# Antibody substitutions against ribosomal protein bS20

The target is bacterial small ribosomal subunit protein bS20: MRNRMNKSKMKTVIHKLDEAVAAGSSDEAKEALRKAISVVAKTASKGTIHKKNASRKISRLTKRVNAMTAAA

The starting antibody Fv has heavy (H:) and light (L:) chains, each numbered sequentially, with unprefixed residues below belonging to the target: VH: QVKLVQSGAEVKKPGASVKVSCKASGYNIIYYFMAWVRQAPGQGLEWIGEIDPRLGETNYAQKFQGRATMTADTSTSTVYMELSSLRSEDTAVYYCARRLFFRRYMDVWGQGTTVTVSS VL: DIQMTQSPSSLSASVGDRVTITCQASQDIDDELNWYQQKPGKAPKLLIYYADFLESGVPSRFSGSGSGTDYTFTISSLQPEDIATYYCQQGDSDSLTFGGGTKVEIK

Structure prediction before any mutation:
Amino acid sequence: MRNRMNKSKMKTVIHKLDEAVAAGSSDEAKEALRKAISVVAKTASKGTIHKKNASRKISRLTKRVNAMTAAA
Amino acid sequence: QVKLVQSGAEVKKPGASVKVSCKASGYNIIYYFMAWVRQAPGQGLEWIGEIDPRLGETNYAQKFQGRATMTADTSTSTVYMELSSLRSEDTAVYYCARRLFFRRYMDVWGQGTTVTVSS
Amino acid sequence: DIQMTQSPSSLSASVGDRVTITCQASQDIDDELNWYQQKPGKAPKLLIYYADFLESGVPSRFSGSGSGTDYTFTISSLQPEDIATYYCQQGDSDSLTFGGGTKVEIK
């Protein structure tokens, strides 16, 4: 039950992050990134996903948001 | 509405190259990856690779490394995939597909481009 | 590249039957598994993402389950419009890979 709730929260924050990026909103993307990192890290600490995979997921999220917010 | 429109069918000889275009409309291509997937007659789907149109960064499946080249022209909202040193087993329908960055699946697909390689 | 072994390669079932398709990944993919439906002459369509989430507009008779290396796709009650080939696809590695497909027919 708890692992399924954490997994569902992770899916929700990832979906919101996709939406923020698709909207081109740097502020929304940064806020969604902070939430996603928190949820992914909590999910890993509870053993629902491995810590190595959590680090890789956080790196992917961060890289894409940074690319979006880079000055033109 | 989001739409991907691909260039027309191609017939090529072994050893030649083919370049397929994929024009996007209804969204800004810099916010998604563009993937390329092919399907030989009667066979399954095979991921070739993808490009980040904003950065020009590409990632190719090992099988296609060195033969596939993907490029993007953001001013025309068009992505290209070139496959070199063609062989008969490269005969397939080639799809471009928009890939969600974080949910990592393809949500919008082009109509497909048939490439036939025959001597 | 992560290998995806999908079975069976084909099956025939009656309208109303429960249909089950499996995919096994060569390594743990952390539920990063998607299921597509492809009808003849058409591009694939996403049905399920992240192992068990239904894409918007997808009928509830479709479901997914599994974890680690072993994943299952189920049609609870097969309908005539479900004649198609179904593919799994992992999204865990940088290179995405598909299963070999399962052709579903009505007998």
């Amino acid at each position: 039950m708890r692992n399924r709730m954490n997994k569902s929260k992770m899916k929700t924050v990832i979906h919101k992050l996709d939406e923020a990026v698709a909207a081109g909103s740097s502020d929304e993307a940064k806020e969604a990134l902070r939430k996603a990192i928190s949820v992914v890290a909590k999910t890993a600490s509870k053993g629902t996903i491995h810590k190595k995979n959590a680090s890789r997921k956080i790196s992917r999220l961060t890289k894409r948001v940074n690319a979006m917010t880079a000055a033109a | 509405q989001v739409k991907l429109v691909q260039s027309g069918a191609e017939v090529k000889k072994p050893g030649a190259s083919v370049k397929v275009s994929c024009k996007a409309s209804g969204y800004n291509i810099i916010y998604y990856f563009m993937a390329w997937v092919r399907q030989a007659p009667g066979q399954g789907l095979e991921w070739i690779g993808e490009i980040d149109p904003r950065l020009g960064e590409t990632n190719y499946a090992q099988k296609f490394q060195g033969r596939a080249t993907m490029t993007a022209d953001t001013s025309t909202s068009t992505v290209y995939m070139e496959l070199s040193s063609l062989r008969s087993e490269d005969t397939a329908v080639y799809y471009c597909a928009r890939r969600l960055f974080f949910r990592r699946y393809m949500d919008v697909w082009g109509q497909g481009t048939t490439v036939t390689v025959s001597s | 590249d992560i290998q995806m072994t999908q079975s069976p390669s084909s099956l025939s079932a009656s309208v109303g039957d429960r249909v089950t398709i499996t995919c096994q990944a060569s390594q743990d993919i952390d539920d990063e598994l998607n299921w597509y439906q492809q009808k003849p002459g058409k591009a694939p369509k996403l049905l399920i993402y992240y192992a068990d989430f239904l894409e918007s507009g997808v009928p509830s008779r479709f479901s997914g389950s599994g974890s680690g290396t072993d994943y299952t796709f189920t049609i609870s009650s097969l309908q005539p419009e479900d004649i198609a080939t179904y593919y799994c696809q992992q999204g865990d590695s940088d290179s995405l890979t598909f299963g070999g497909g399962t052709k579903v027919e009505i007998k």

All structures and binding effects here, however believable, are computed rather than measured.

## 1. What does H:Asp52Gln/H:Phe102Asp do?

Predicted affinity falls sharply, and the variant has no reliable pose. Originally, H:Asp52 in CDR-H2 forms a salt bridge with Arg64, while H:Phe102 in CDR-H3 rests against Leu17, Asp18, Val21, Leu61 and Arg64. Losing the bridge could hurt, as could putting an acid in a largely hydrophobic patch beside Asp18.

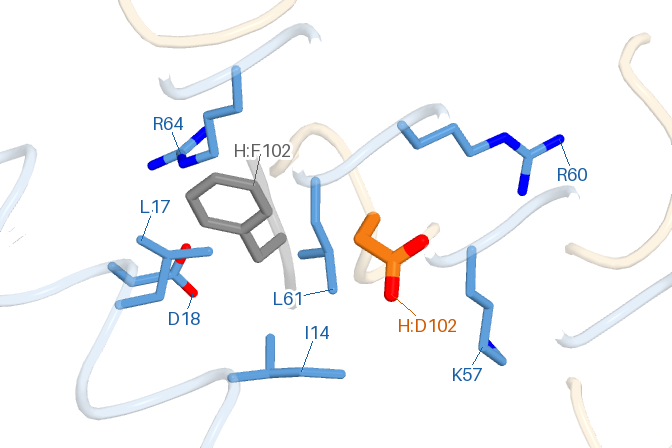
H:Phe102Asp near Leu17, Asp18, Leu61 and Arg64, with the old side chain gray, the new one orange and target residues blue. Only one of the repeated predictions is pictured each time, with dashes for its possible hydrogen bonds; the description keeps to bonds found in a majority of the models.

## 2. How does H:Phe102Ile/L:Phe53Arg fare?

This pair is predicted to be very harmful, again leaving the binding mode uncertain. Isoleucine keeps H:102 hydrophobic, but arginine replaces a CDR-L2 ring lying against Ser8 and Lys11. Repulsion from that lysine is plausible, though the design cannot separate the two substitutions.

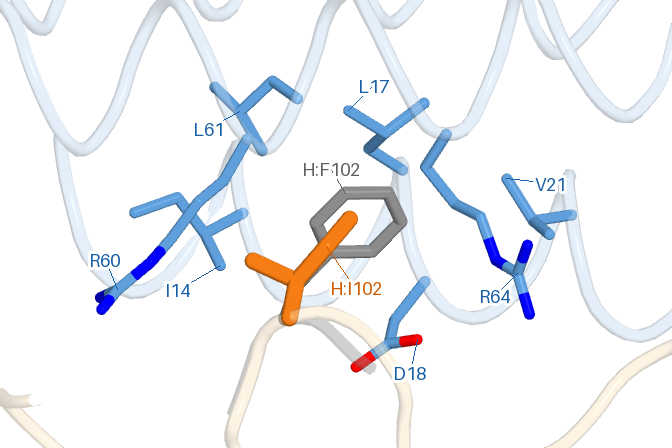
H:Phe102Ile among Leu17, Asp18, Val21 and Leu61.

## 3. What happens with H:Asp52Tyr/L:Asp92Tyr?

Predicted affinity rises, making this design the incumbent. H:Tyr52 exchanges the Arg64 salt bridge for contact with Ala67. In CDR-L3, L:Tyr92 lies against Arg56 instead of pairing with its charge, and keeps a backbone hydrogen bond to Arg60. L:Glu32 gains salt bridges to both Arg56 and Arg60, so the tyrosines may add packing while a neighbor takes over some charge pairing.

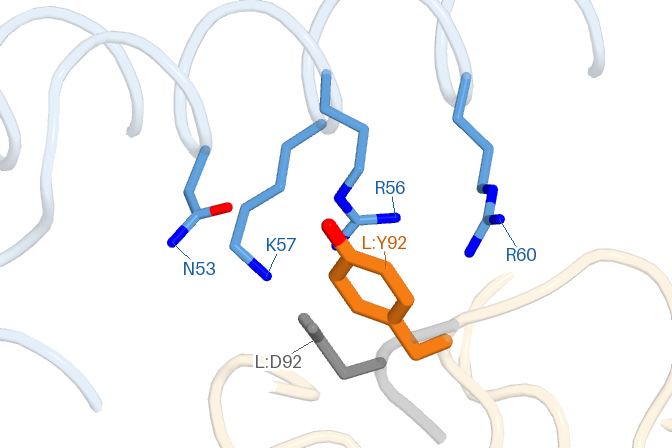
L:Asp92Tyr beside Asn53, Arg56 and Arg60.

## 4. What comes of H:Phe102Ile/L:Tyr92Glu?

The pair is predicted to be harmless but no improvement, so the incumbent stays. H:Ile102 loses Val21 while keeping the ring's other partners. L:Glu92 forms salt bridges with Arg56 and Arg60, but L:Glu32 loses its bridge to Arg56, suggesting that the acids partly compete.

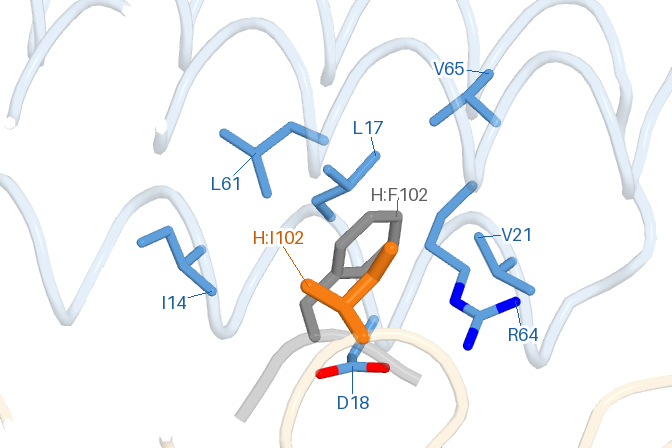
H:Phe102Ile with Leu17, Val21, Leu61 and Arg64.

## 5. What is the effect of H:Arg103Tyr/L:Tyr50Arg?

Predicted affinity is much lower, and no trustworthy pose emerges. In the incumbent, H:Arg103 in CDR-H3 hydrogen-bonds to His15 and forms a salt bridge with Asp18, while L:Tyr50 in CDR-L2 only grazes Lys7. The lost bridge or the new positive charge near target lysines could be responsible.

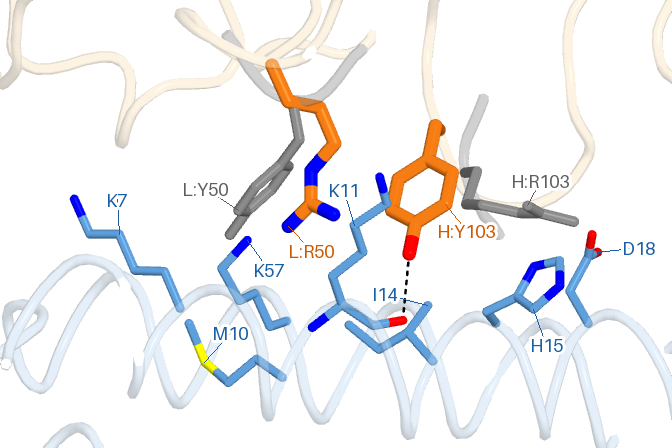
H:Arg103Tyr/L:Tyr50Arg near Lys7, Lys11, His15 and Asp18.

## 6. What does H:Phe102Ile do alone?

Predicted affinity is essentially unchanged, and the incumbent remains. The smaller side chain misses Val21 but still meets Leu17, Asp18, Leu61 and Arg64, and the backbone bond to Asp18 survives. An aromatic ring seems unnecessary here, which casts suspicion on L:Phe53Arg in design 2, although the background differed.

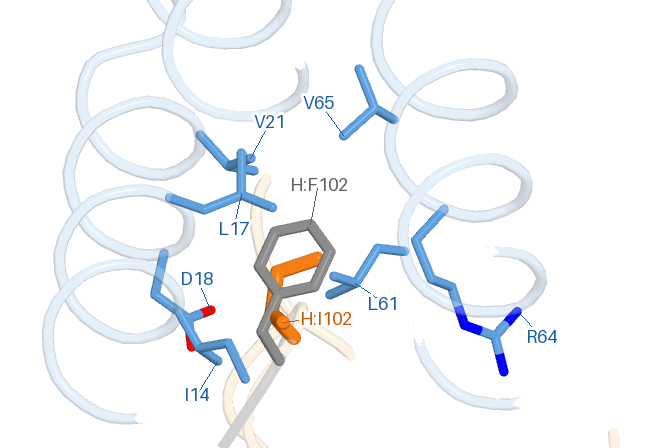
H:Phe102Ile alongside Leu17, Asp18, Leu61 and Arg64.

## 7. Where does H:Leu100Thr/H:Arg103Glu lead?

Predicted affinity is higher, and both CDR-H3 substitutions are carried forward. H:Thr100, like the leucine, just brushes Asp18. H:Glu103 preserves the hydrogen bond to His15 and the backbone bond to Asp18, but turns a salt bridge into a like-charge encounter. These local contacts do not explain the gain. A more negative binder may suit this basic target, and L:Asp31 does acquire a bridge to Lys11.

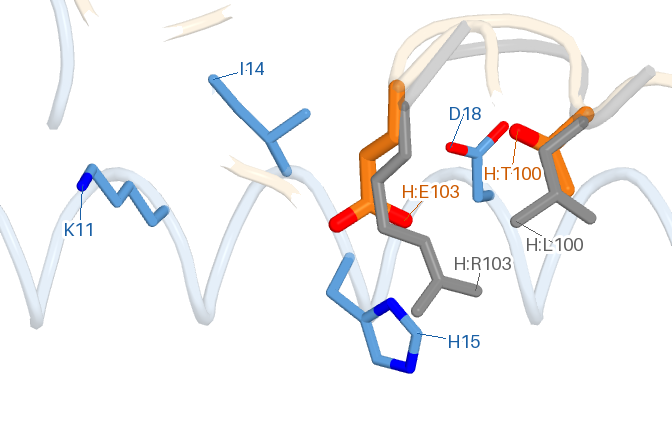
H:Leu100Thr/H:Arg103Glu beside Lys11, His15 and Asp18.

## 8. How does H:Tyr32Phe/H:Phe102Ile compare?

The combination is predicted to be helpful and becomes the incumbent. H:Phe32 in CDR-H1 touches Ala22 just as tyrosine did, and H:Ile102 gives up Val21 and Val65 while holding its other contacts. The isoleucine's earlier neutrality hints that removing the hydroxyl matters, but the background has changed and the contacts offer no clear explanation.

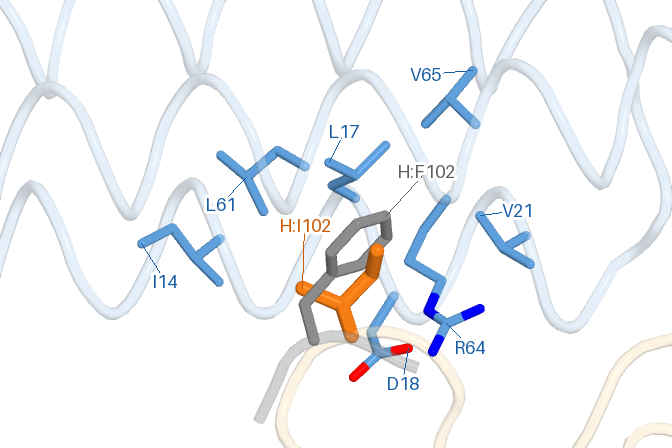
H:Phe102Ile near Leu17, Val21, Leu61 and Val65.

## 9. What follows from L:Tyr50Met?

Predicted affinity falls steeply. In the current incumbent, L:Tyr50 lies against Lys11 and Ile14 and hydrogen-bonds to Lys57. Methionine retains only the backbone bond to Lys11. The site apparently relies on a broad ring with a polar tip, which a flexible thioether cannot imitate.

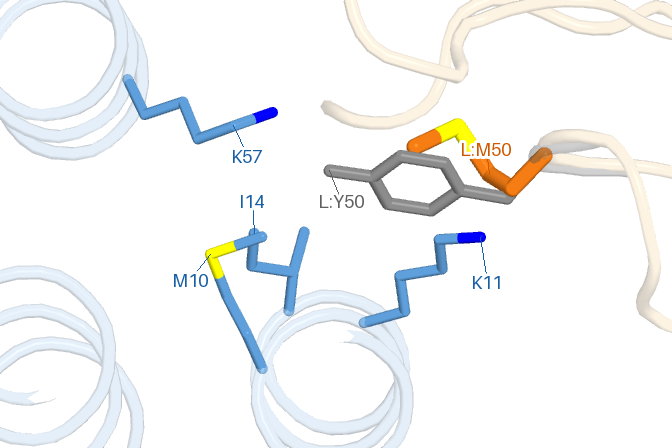
L:Tyr50Met among Lys11, Ile14 and Lys57.

## 10. What about H:Leu55Asn/L:Asp30Pro?

Together they are predicted to be strongly harmful, and the model cannot settle on a pose. H:Leu55 in CDR-H2 had covered Ala67, while L:Asp30 in CDR-L1 touched Asn53 and paired with Lys57. Asparagine is less hydrophobic, and proline removes a charge and constrains the loop, so either could contribute.

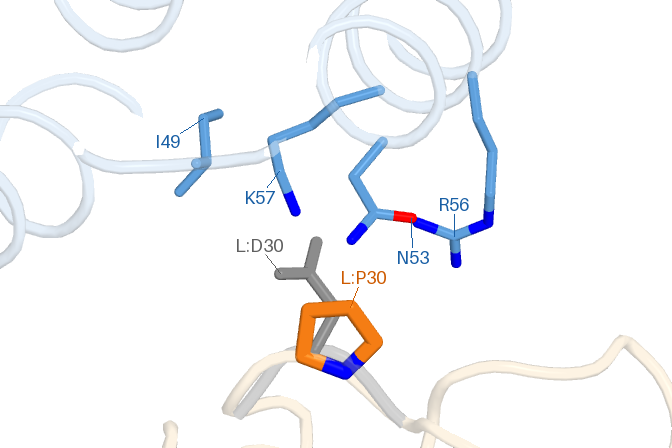
L:Asp30Pro, laid onto the earlier design's pose, near Asn53, Arg56 and Lys57.

## 11. How does H:Leu55Phe/H:Glu103Phe turn out?

Predicted affinity ends up far lower. H:Phe55 keeps the Ala67 contact, but H:Phe103 meets Ile14 and Lys57, abandoning the glutamate's bonds to His15 and Asp18. H:Glu57 also loses its bridge to Arg64. The added hydrophobic surface probably cannot repay those polar losses, though neither substitution is tested alone.

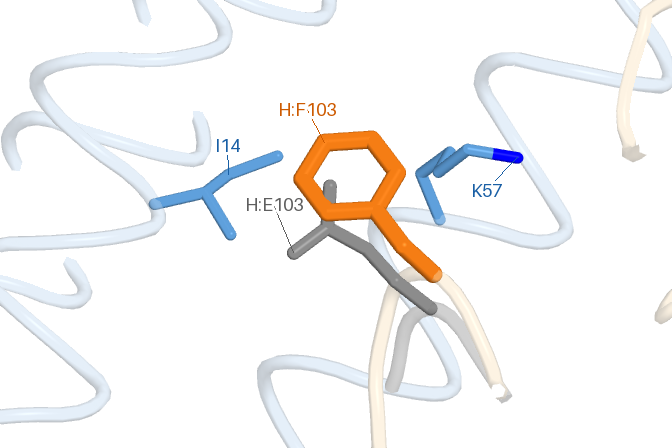
H:Glu103Phe near Ile14 and Lys57, with the old binder laid onto the new pose.

## 12. What does H:Arg54Tyr change?

This CDR-H2 substitution is predicted to be very harmful. Arginine hydrogen-bonds to the backbone of Met68, near the end of the target's last helix, whereas tyrosine merely rests on Ala71. Helix ends expose carbonyl oxygens, which likely favor arginine's positive charge and multiple hydrogen-bond donors.

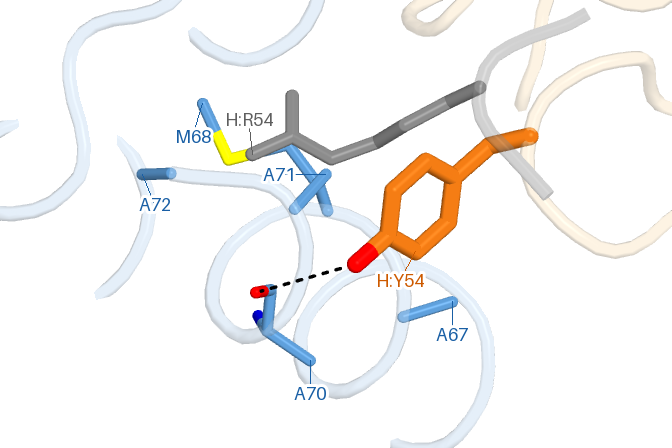
H:Arg54Tyr beside Ala67, Met68 and Ala71.

## 13. What results from H:Arg104Tyr/L:Asp28Gln?

Predicted affinity falls. H:Arg104 in CDR-H3 had leaned on Arg60 despite the like charges there and at Arg64, while tyrosine contacts and hydrogen-bonds to Arg64. In CDR-L1, either residue at L:28 only skims Asn53. Relieving repulsion looks attractive, but the H:Glu57 bridge and H:Phe33 contact with Arg64 both disappear, perhaps outweighing it.

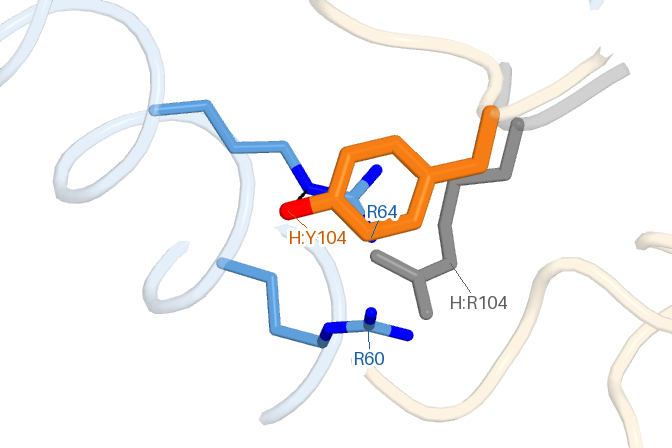
H:Arg104Tyr with Arg60 and Arg64.

## 14. How does H:Arg54Val/H:Tyr105Glu perform?

Here predicted affinity is much lower, and the pose shifts. H:Val54 touches Ala67 and Ala71 but cannot make arginine's bond to Met68. In CDR-H3, H:Glu105 has no stable partner, where tyrosine had grazed His15. The result fits the need for arginine suggested by design 12, though the glutamate may contribute.

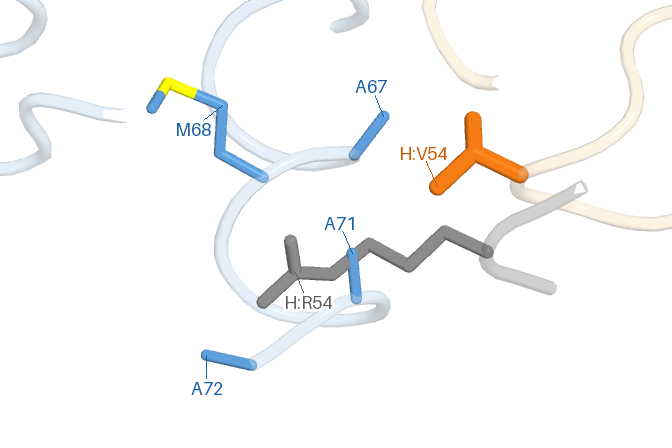
H:Arg54Val near Ala67, Met68 and Ala71.

## 15. What happens with H:Phe101Leu?

Predicted affinity rises, and the leucine is kept. This CDR-H3 residue still touches Val21 but loses Arg64, Met68 and a backbone bond to Asp18. Meanwhile H:Thr100 gains a hydrogen bond to Asp18, and H:Arg99 and H:Arg104 no longer crowd Arg64. The smaller side chain may let the loop settle with less repulsion.

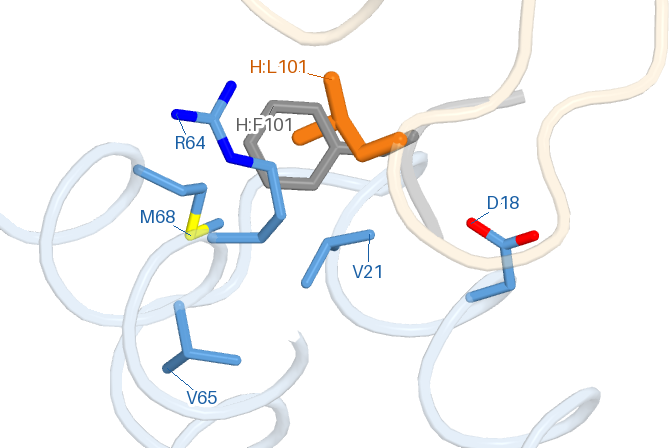
H:Phe101Leu among Asp18, Val21, Arg64 and Met68.

## What does bS20 want from a binder?

Design 15 is the best overall, with a confidently modelled interface and much higher predicted affinity than the start. It carries H:Tyr32Phe/H:Asp52Tyr/H:Leu100Thr/H:Phe101Leu/H:Phe102Ile/H:Arg103Glu/L:Asp92Tyr.

Its sequence is: VH: QVKLVQSGAEVKKPGASVKVSCKASGYNIIYFFMAWVRQAPGQGLEWIGEIYPRLGETNYAQKFQGRATMTADTSTSTVYMELSSLRSEDTAVYYCARRTLIERYMDVWGQGTTVTVSS VL: DIQMTQSPSSLSASVGDRVTITCQASQDIDDELNWYQQKPGKAPKLLIYYADFLESGVPSRFSGSGSGTDYTFTISSLQPEDIATYYCQQGYSDSLTFGGGTKVEIK

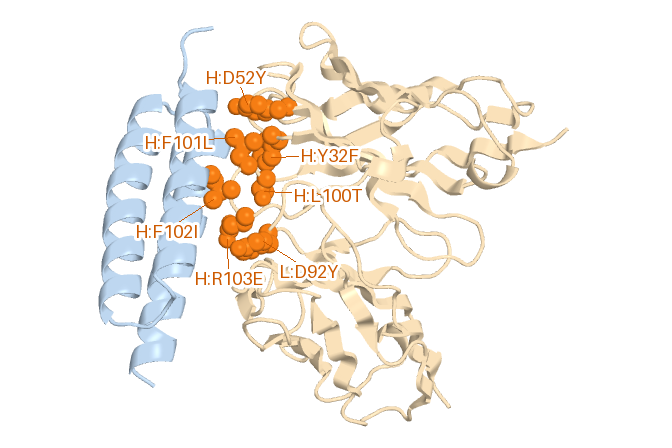
The final complex, with the target pale blue, the binder pale orange and side chains that differ from the start as orange spheres.

The predictions favor a hydrophobic CDR-H3 tip, with leucine at H:101 against Val21 and isoleucine or phenylalanine at H:102 against Leu17 and Leu61. Polar neighbors H:Thr100 and H:Glu103 bond to Asp18 and His15. The clearest requirements are H:Arg54, for the target's C-terminal backbone, and L:Tyr50, for Lys11, Ile14 and Lys57.

Around these, the favored design sets acids at L:30, L:31, L:32, L:52 and H:57 against the target's lysines and arginines, while L:92 tolerates tyrosine or glutamate. The predictions argue against replacing H:Arg54 or L:Tyr50. Less certainly, since the evidence comes from pairs, they disfavor arginine in CDR-L2, an acid at H:102, aromatics at H:103 and proline at L:30.